Interviewer: The starting design is an antibody Fv against the HTH merR-type domain of the mercuric resistance operon regulatory protein from Shigella flexneri.

Target: NLTIGVFAKAAGVNVETIRFYQRKGLLREPDKPYGSIRRYGEADVVRVKFVKSAQRLGFSLDEIAELLRL

Starting design: VH: QVQLVQSGAEVKKPGASVKVSCKAFGYTFTDNFIHWVRQAPGQGLEWVGWISSKRGRTFYAQKFQGRVTMTRDTSISTAYMELSRLRSDDTAVYYCARSKGFFFALDIWGQGTMVTVSS VL: DIQMTQSPSSVSASVGDRVTIACRASESIYIVLNWYQQRPGKAPQLLIYAASTLQSGVPSRFSGSGSGTDFTLTINSLQPEDFATYYCQQGLGTTLTFGGGTKLEIK

In silico complex, binder last:
Amino acid sequence: NLTIGVFAKAAGVNVETIRFYQRKGLLREPDKPYGSIRRYGEADVVRVKFVKSAQRLGFSLDEIAELLRL
Amino acid sequence: QVQLVQSGAEVKKPGASVKVSCKAFGYTFTDNFIHWVRQAPGQGLEWVGWISSKRGRTFYAQKFQGRVTMTRDTSISTAYMELSRLRSDDTAVYYCARSKGFFFALDIWGQGTMVTVSS
Amino acid sequence: DIQMTQSPSSVSASVGDRVTIACRASESIYIVLNWYQQRPGKAPQLLIYAASTLQSGVPSRFSGSGSGTDFTLTINSLQPEDFATYYCQQGLGTTLTFGGGTKLEIK
Repeated sequence: NLTIGVFAKAAGVNVETIRFYQRKGLLREPDKPYGSIRRYGEADVVRVKFVKSAQRLGFSLDEIAELLRL
Repeated sequence: QVQLVQSGAEVKKPGASVKVSCKAFGYTFTDNFIHWVRQAPGQGLEWVGWISSKRGRTFYAQKFQGRVTMTRDTSISTAYMELSRLRSDDTAVYYCARSKGFFFALDIWGQGTMVTVSS
Repeated sequence: DIQMTQSPSSVSASVGDRVTIACRASESIYIVLNWYQQRPGKAPQLLIYAASTLQSGVPSRFSGSGSGTDFTLTINSLQPEDFATYYCQQGLGTTLTFGGGTKLEIK
């Protein structure tokens, strides 16, 4: 239940990285309730940590997207 | 209906290799990871590694790096684990198990394959 | 490597009892904690994933809680089929680690 800035800090990335992952379809963009701020949960943090780990091991973003498809 | 079926028990001498198969039924094989987990007699569970069924990418636990090879054949929905340079402490039941997504919860397990390494 | 420590290593209990089993991670794993039941001579079966979500078909007497480093599996009103060994497992990142197991025995 984190704001995007707190989420980025928890995940160990900057907000621009979060936005980049969202544009690439690697991370969901939560709904924005009317007059409110988007919220992120622990599942989102876990997903970002997986993406970071896989990138460090040399997986391409396309490969990571395929691994994440449910 | 959804299940993983493994090859039969193996008896090997130290220094040999063993290759265990794991055939998937009732789901789309390429949508998942296949993990291998072993359990020595009377002991707990020990993760060996995973293979992504679609791309064949692998990641092995450090303990097994250099001795284990995981492969798959998508045309017959089958994953394989080969362990080389066997020693007596490799004696264990070897399980394959499927996971989806990034929590790596192992929701379907094979029946296990007993591998006995003895001189 | 993330180490997973389970306690107790064994527990004796009677049918109808409430039992709790603890699992501790050596560093935060958020909610990436899964629980398994293994009956003698059988493959493990997934009970709970993401710390607290029941796998389909698992009786509601099983529940999980926790986040971060400390997790608990609870069995309310033990049934004869619940006497088994229970394992926790972390899946954060690209690796997996199992706890050492907790054997639940009939008293």

How does the antibody sit?

Designer: In the model, VH F33, VH W50 and VH F59 rest on target L67, F59 and L57, respectively. VH R55 and VH R57 form salt bridges with target E66 and E63, while CDR-H3 and the VL loops gather around target V46.

Every structure here, and every verdict on whether binding rises, falls or holds, is computed rather than measured. Numbering runs sequentially along each chain. Antibody residues carry VH or VL, and unprefixed residues are the target's. Each variant is made from, and compared with, the best design so far, the incumbent.

Interviewer: What happens with VH F33Y + VH W50I?

Designer: The original rings lie against L67 and F59, respectively. The pair is disfavored by the calculation, so the start remains the incumbent. The variant has no reliable pose, leaving no contacts to explain the result or divide the blame.

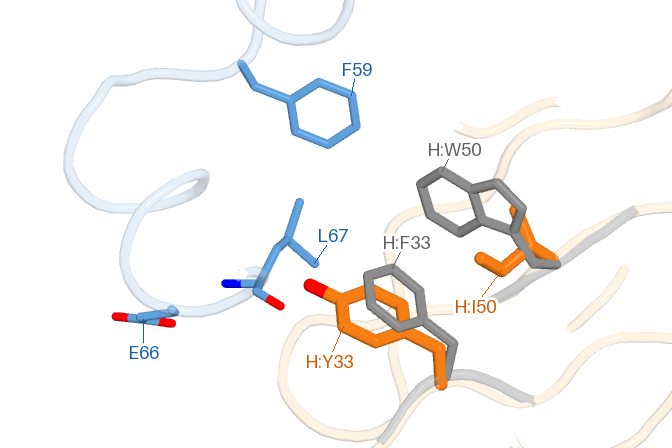
VH F33Y + VH W50I overlaid on the starting pose near target F59, E66 and L67, with old side chains gray, new ones orange and target residues blue. Here and below, any dashes link polar atoms that lie close in one sampled model; the text goes by what most predictions agree on, which may be fewer bonds.

Interviewer: And VH F103Y + VL Y30R?

Designer: VH F103 touches V46, and VL Y30 covers V45, V46 and K49. Predicted affinity is about the same, and neither change is kept. The new tyrosine still meets V46, while the arginine lies along V45 and K49 and pairs with E42. That salt bridge may offset the loss of V46 contact by VL positions 30 and 92.

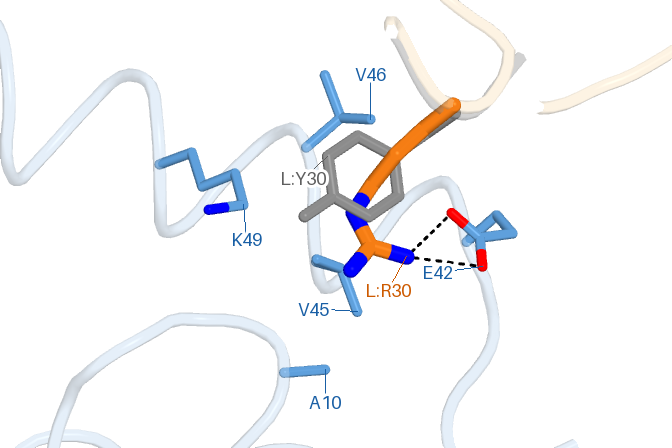
VL Y30R beside target A10, E42, V45, V46 and K49.

Interviewer: What about VH F103V?

Designer: This replaces the ring on V46 with a small branched group. The model sees little difference, and the incumbent stays. Valine makes no lasting target contact, though VH W50 gains L57, VH S52 gains F59 and VL Y30 gains E42. The ring seems dispensable, perhaps because other contacts compensate.

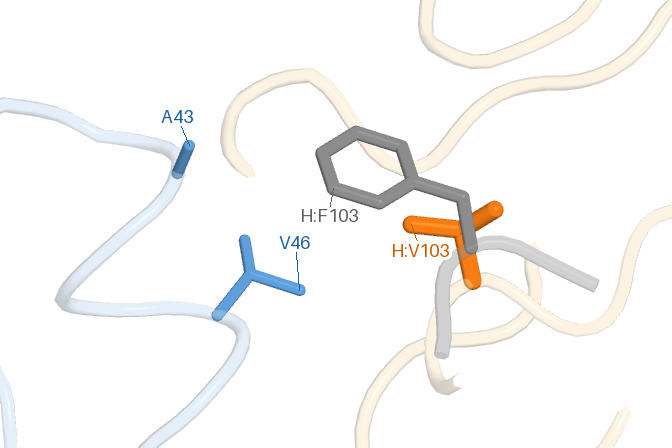
VH F103V with target A43 and V46.

Interviewer: How does VH R55L fare?

Designer: The arginine leans on E63 and forms a salt bridge with E66. With leucine, predicted affinity increases, and this variant becomes the incumbent. Leucine gives up the bridge, keeps E63 and reaches L67. Covering nonpolar surface is probably worth more here than a charge pair that competes with water.

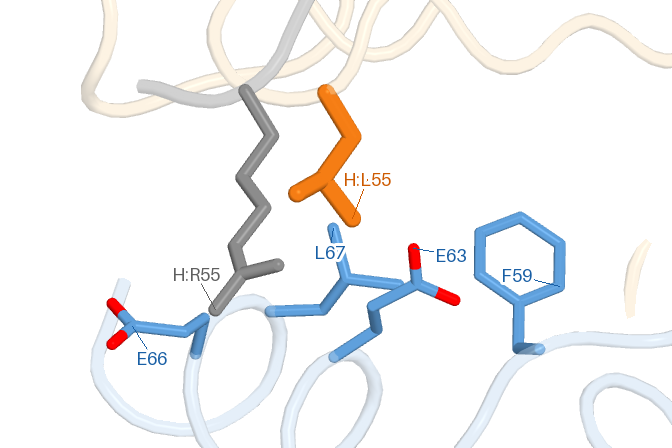
VH R55L among target F59, E63, E66 and L67.

Interviewer: What does VH F33Y do by itself?

Designer: In the incumbent, the phenylalanine contacts L67 and L70. By the model, the variant is less likely to bind, so it is dropped. Tyrosine retains both contacts and adds a hydrogen bond to the L67 backbone. That bond may not repay the cost of stripping water from the hydroxyl.

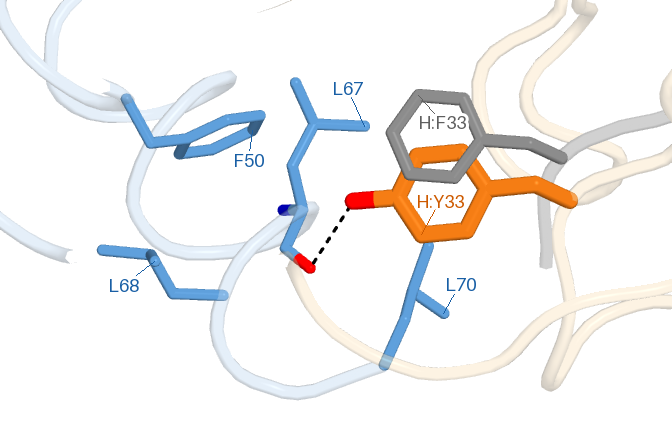
VH F33Y near target F50, L67, L68 and L70.

Interviewer: And VH F102I?

Designer: This ring nestles among V46, R47, F50 and L68. Predicted affinity holds roughly steady, and phenylalanine stays. Isoleucine loses L68 but keeps the others, suggesting that the site accepts a nonpolar side chain without needing an aromatic one.

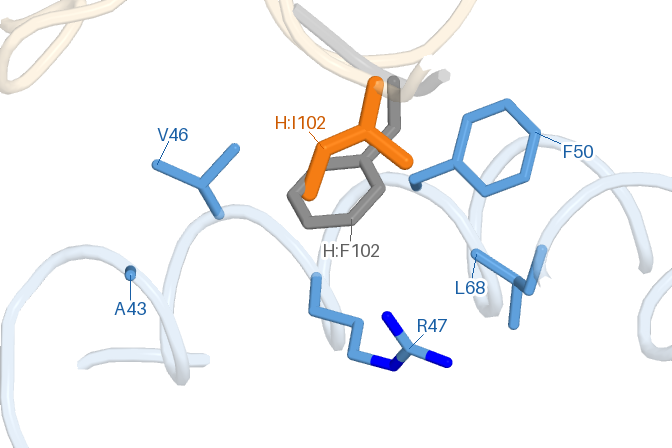
VH F102I with target A43, V46, R47, F50 and L68.

Interviewer: What comes of VH N32E + VL G93L?

Designer: The asparagine only grazes L70, and the glycine skims K49, F50 and S53. The calculation disfavors the pair, and it is set aside. Glutamate remains at the fringe of L70, while leucine settles against K49 and S53, and VL L92 loses K49. Either crowding of that loop or the added charge could be responsible.

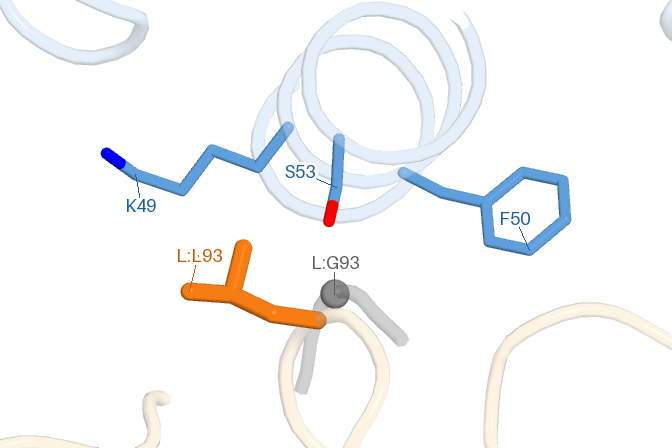
VL G93L facing target K49, F50 and S53.

Interviewer: How about VH L55K?

Designer: The leucine rests against E63 and L67. Predicted affinity decreases, so leucine is retained. Lysine forms a salt bridge with E63 but leaves L67. Nearby CDR-H2 residues gain contacts, and VL T94 loses F50. As with arginine, pairing charges here appears to be a poor substitute for nonpolar contact.

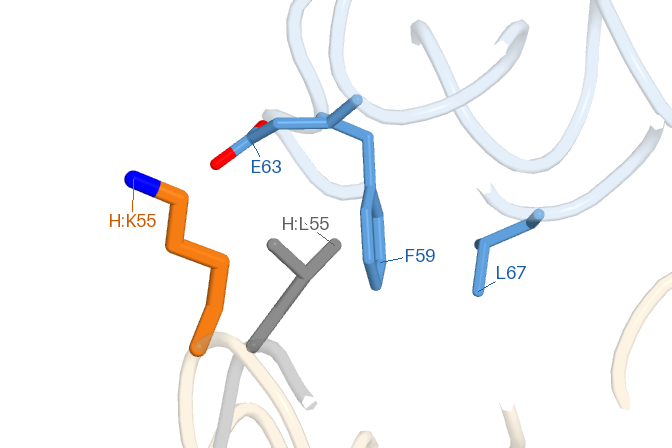
VH L55K beside target F59, E63 and L67.

Interviewer: What does the model make of VL G93E?

Designer: The glycine, again, just brushes K49, F50 and S53. The variant is about as likely to bind by the model, and it is not adopted. Glutamate adds a salt bridge to K49 and a hydrogen bond to S53. Their benefit may be cancelled by lost hydration or by the loss of glycine's backbone freedom.

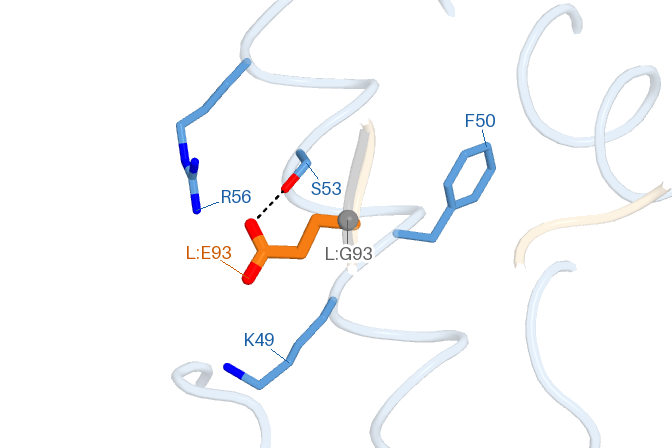
VL G93E near target K49, F50, S53 and R56.

Interviewer: And VL Y30F?

Designer: The tyrosine now spans E42, V45, V46 and K49. Removing its hydroxyl leaves predicted affinity essentially unchanged, and the incumbent stands. Phenylalanine contacts only V45 and K49, so the hydroxyl seems to contribute little in this setting.

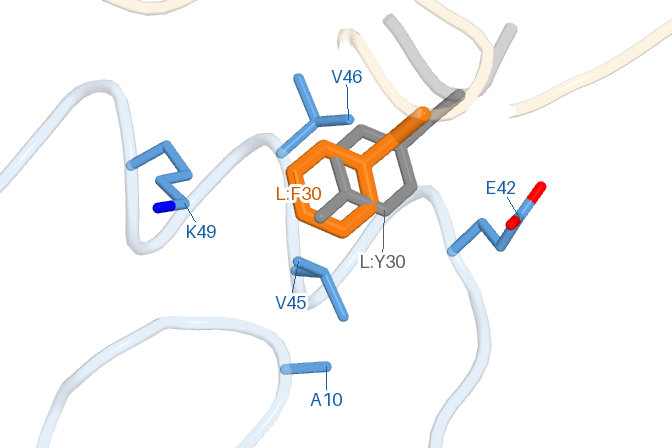
VL Y30F with target A10, E42, V45, V46 and K49.

Interviewer: What happens with VL V32A?

Designer: The valine sits against V46. Alanine is favored by the calculation and joins VH R55L in the incumbent. It still touches V46, while VL I31 gains A43 and VL Y30 comes off V46. A smaller side chain may let the loop fit more comfortably against the helix.

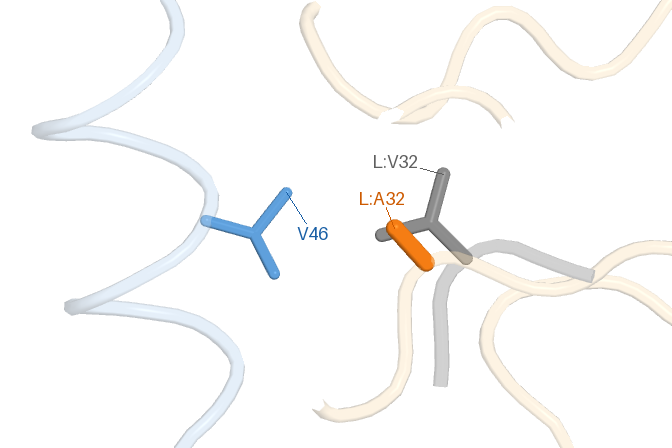
VL V32A opposite target V46.

Interviewer: How does VH G101S compare?

Designer: The glycine makes only glancing contact with L67. The calculation has no clear preference, so glycine stays. Serine finds no consistent partner on the target. Elsewhere VL T94 gains A54 and VH R57 loses its hydrogen bond to the L57 backbone, possibly an even trade.

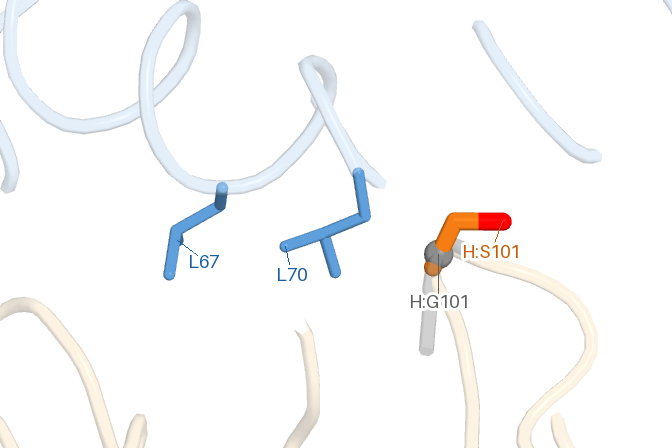
VH G101S near target L67 and L70.

Interviewer: What about VH L55D + VL I31L?

Designer: At this stage VH L55 contacts F59 and E63, and VL I31 contacts E42 and A43. Predicted affinity decreases sharply, and the pair is discarded. No trustworthy pose emerges. Aspartate could be repelled by E63 and E66, but its effect cannot be separated from that of the VL change.

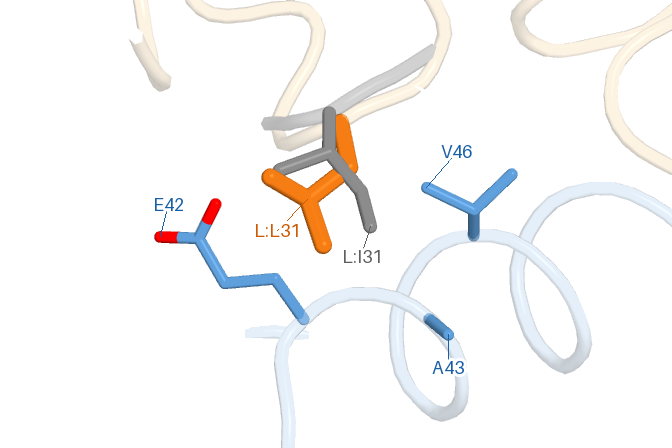
VL I31L overlaid on the incumbent's pose near target E42, A43 and V46.

Interviewer: And VH S52Y + VH F102P?

Designer: The serine scarcely reaches L67, while the phenylalanine occupies the patch of V46, R47, F50 and L68. By the model, this variant is more likely to bind, and both changes enter the incumbent. Tyrosine spreads across F59, E63 and L67, and proline keeps the phenylalanine's partners.

Around them, VH F33 gains F59, and VH D31 meets E66 despite their like charges. VH K54 loses a salt bridge with E66, and VH L55 leaves F59 and E63. Tyrosine may fill spare room and proline may stiffen CDR-H3, but neither can be credited alone.

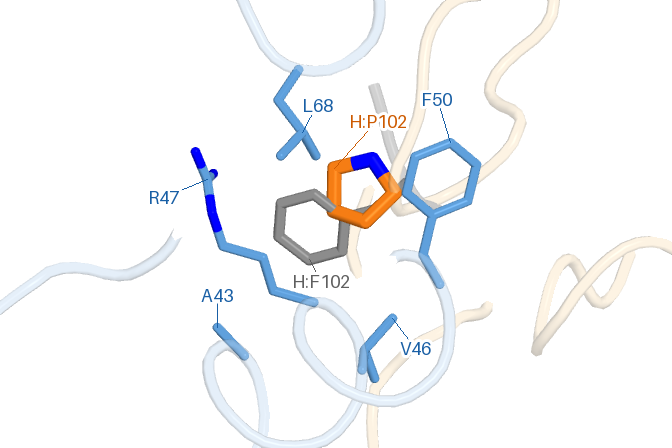
VH F102P among target A43, V46, R47, F50 and L68.

Interviewer: How does VL Y30D fare?

Designer: Here the tyrosine lies over E42, V45, V46 and K49 and hydrogen-bonds to the A10 backbone. Aspartate is disfavored by the calculation, so tyrosine remains. The aspartate touches V46 and forms a salt bridge with K49, but gives up A10, E42 and V45. VL S67 gains a hydrogen bond to E42, and VH D31 no longer rests on E66. Arginine and phenylalanine both reach V45 in the earlier variants, so aspartate may be too short, or poorly suited to life beside acidic E42.

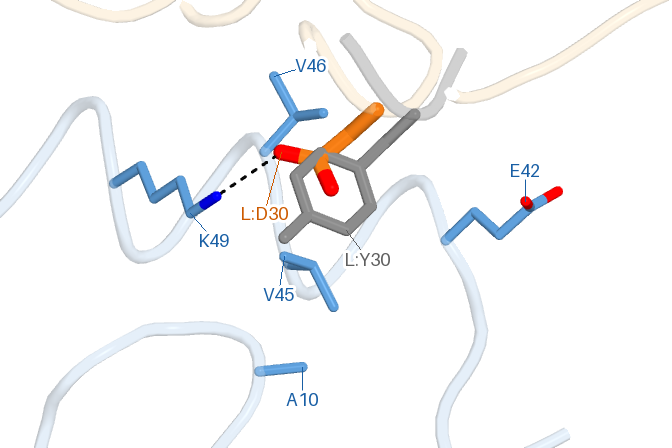
VL Y30D beside target A10, E42, V45, V46 and K49.

Interviewer: Which design comes out best overall?

Designer: The one carrying VH S52Y + VH R55L + VH F102P + VL V32A. The calculation favors it over the start by a large margin, and its interface is predicted with confidence.

Final design: VH: QVQLVQSGAEVKKPGASVKVSCKAFGYTFTDNFIHWVRQAPGQGLEWVGWIYSKLGRTFYAQKFQGRVTMTRDTSISTAYMELSRLRSDDTAVYYCARSKGPFFALDIWGQGTMVTVSS VL: DIQMTQSPSSVSASVGDRVTIACRASESIYIALNWYQQRPGKAPQLLIYAASTLQSGVPSRFSGSGSGTDFTLTINSLQPEDFATYYCQQGLGTTLTFGGGTKLEIK

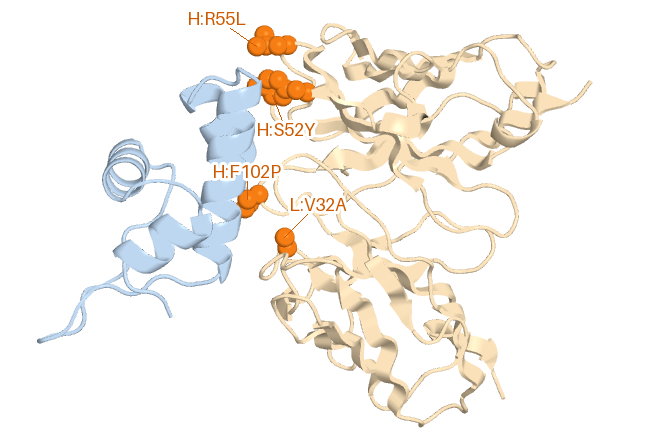
The whole final complex, with the target pale blue, the antibody pale orange and side chains that differ from the start as orange spheres.

Interviewer: What, then, does this target want from a binder?

Designer: The predictions favor well-fitted cover over two largely nonpolar patches. On L57, F59 and L67, that comes from the aromatic rings of VH F33, VH W50, VH Y52 and VH F59, supported by hydrogen bonds from VH R57, VH K100 and VH G101 to the target's backbone. Around V46 and F50, it means a nonpolar residue at VH 102, a small one at VL 32, and a ring or long side chain at VL 30 that reaches V45 and K49. VH 103 is more forgiving.

They weigh against a hydroxyl on VH F33, aspartate at VL 30, and charge at VH 55, where leucine does best among the residues tried, although it loses its direct contacts in the final model. An added salt bridge or hydrogen bond is not enough to raise predicted affinity here, especially when it costs nonpolar contact.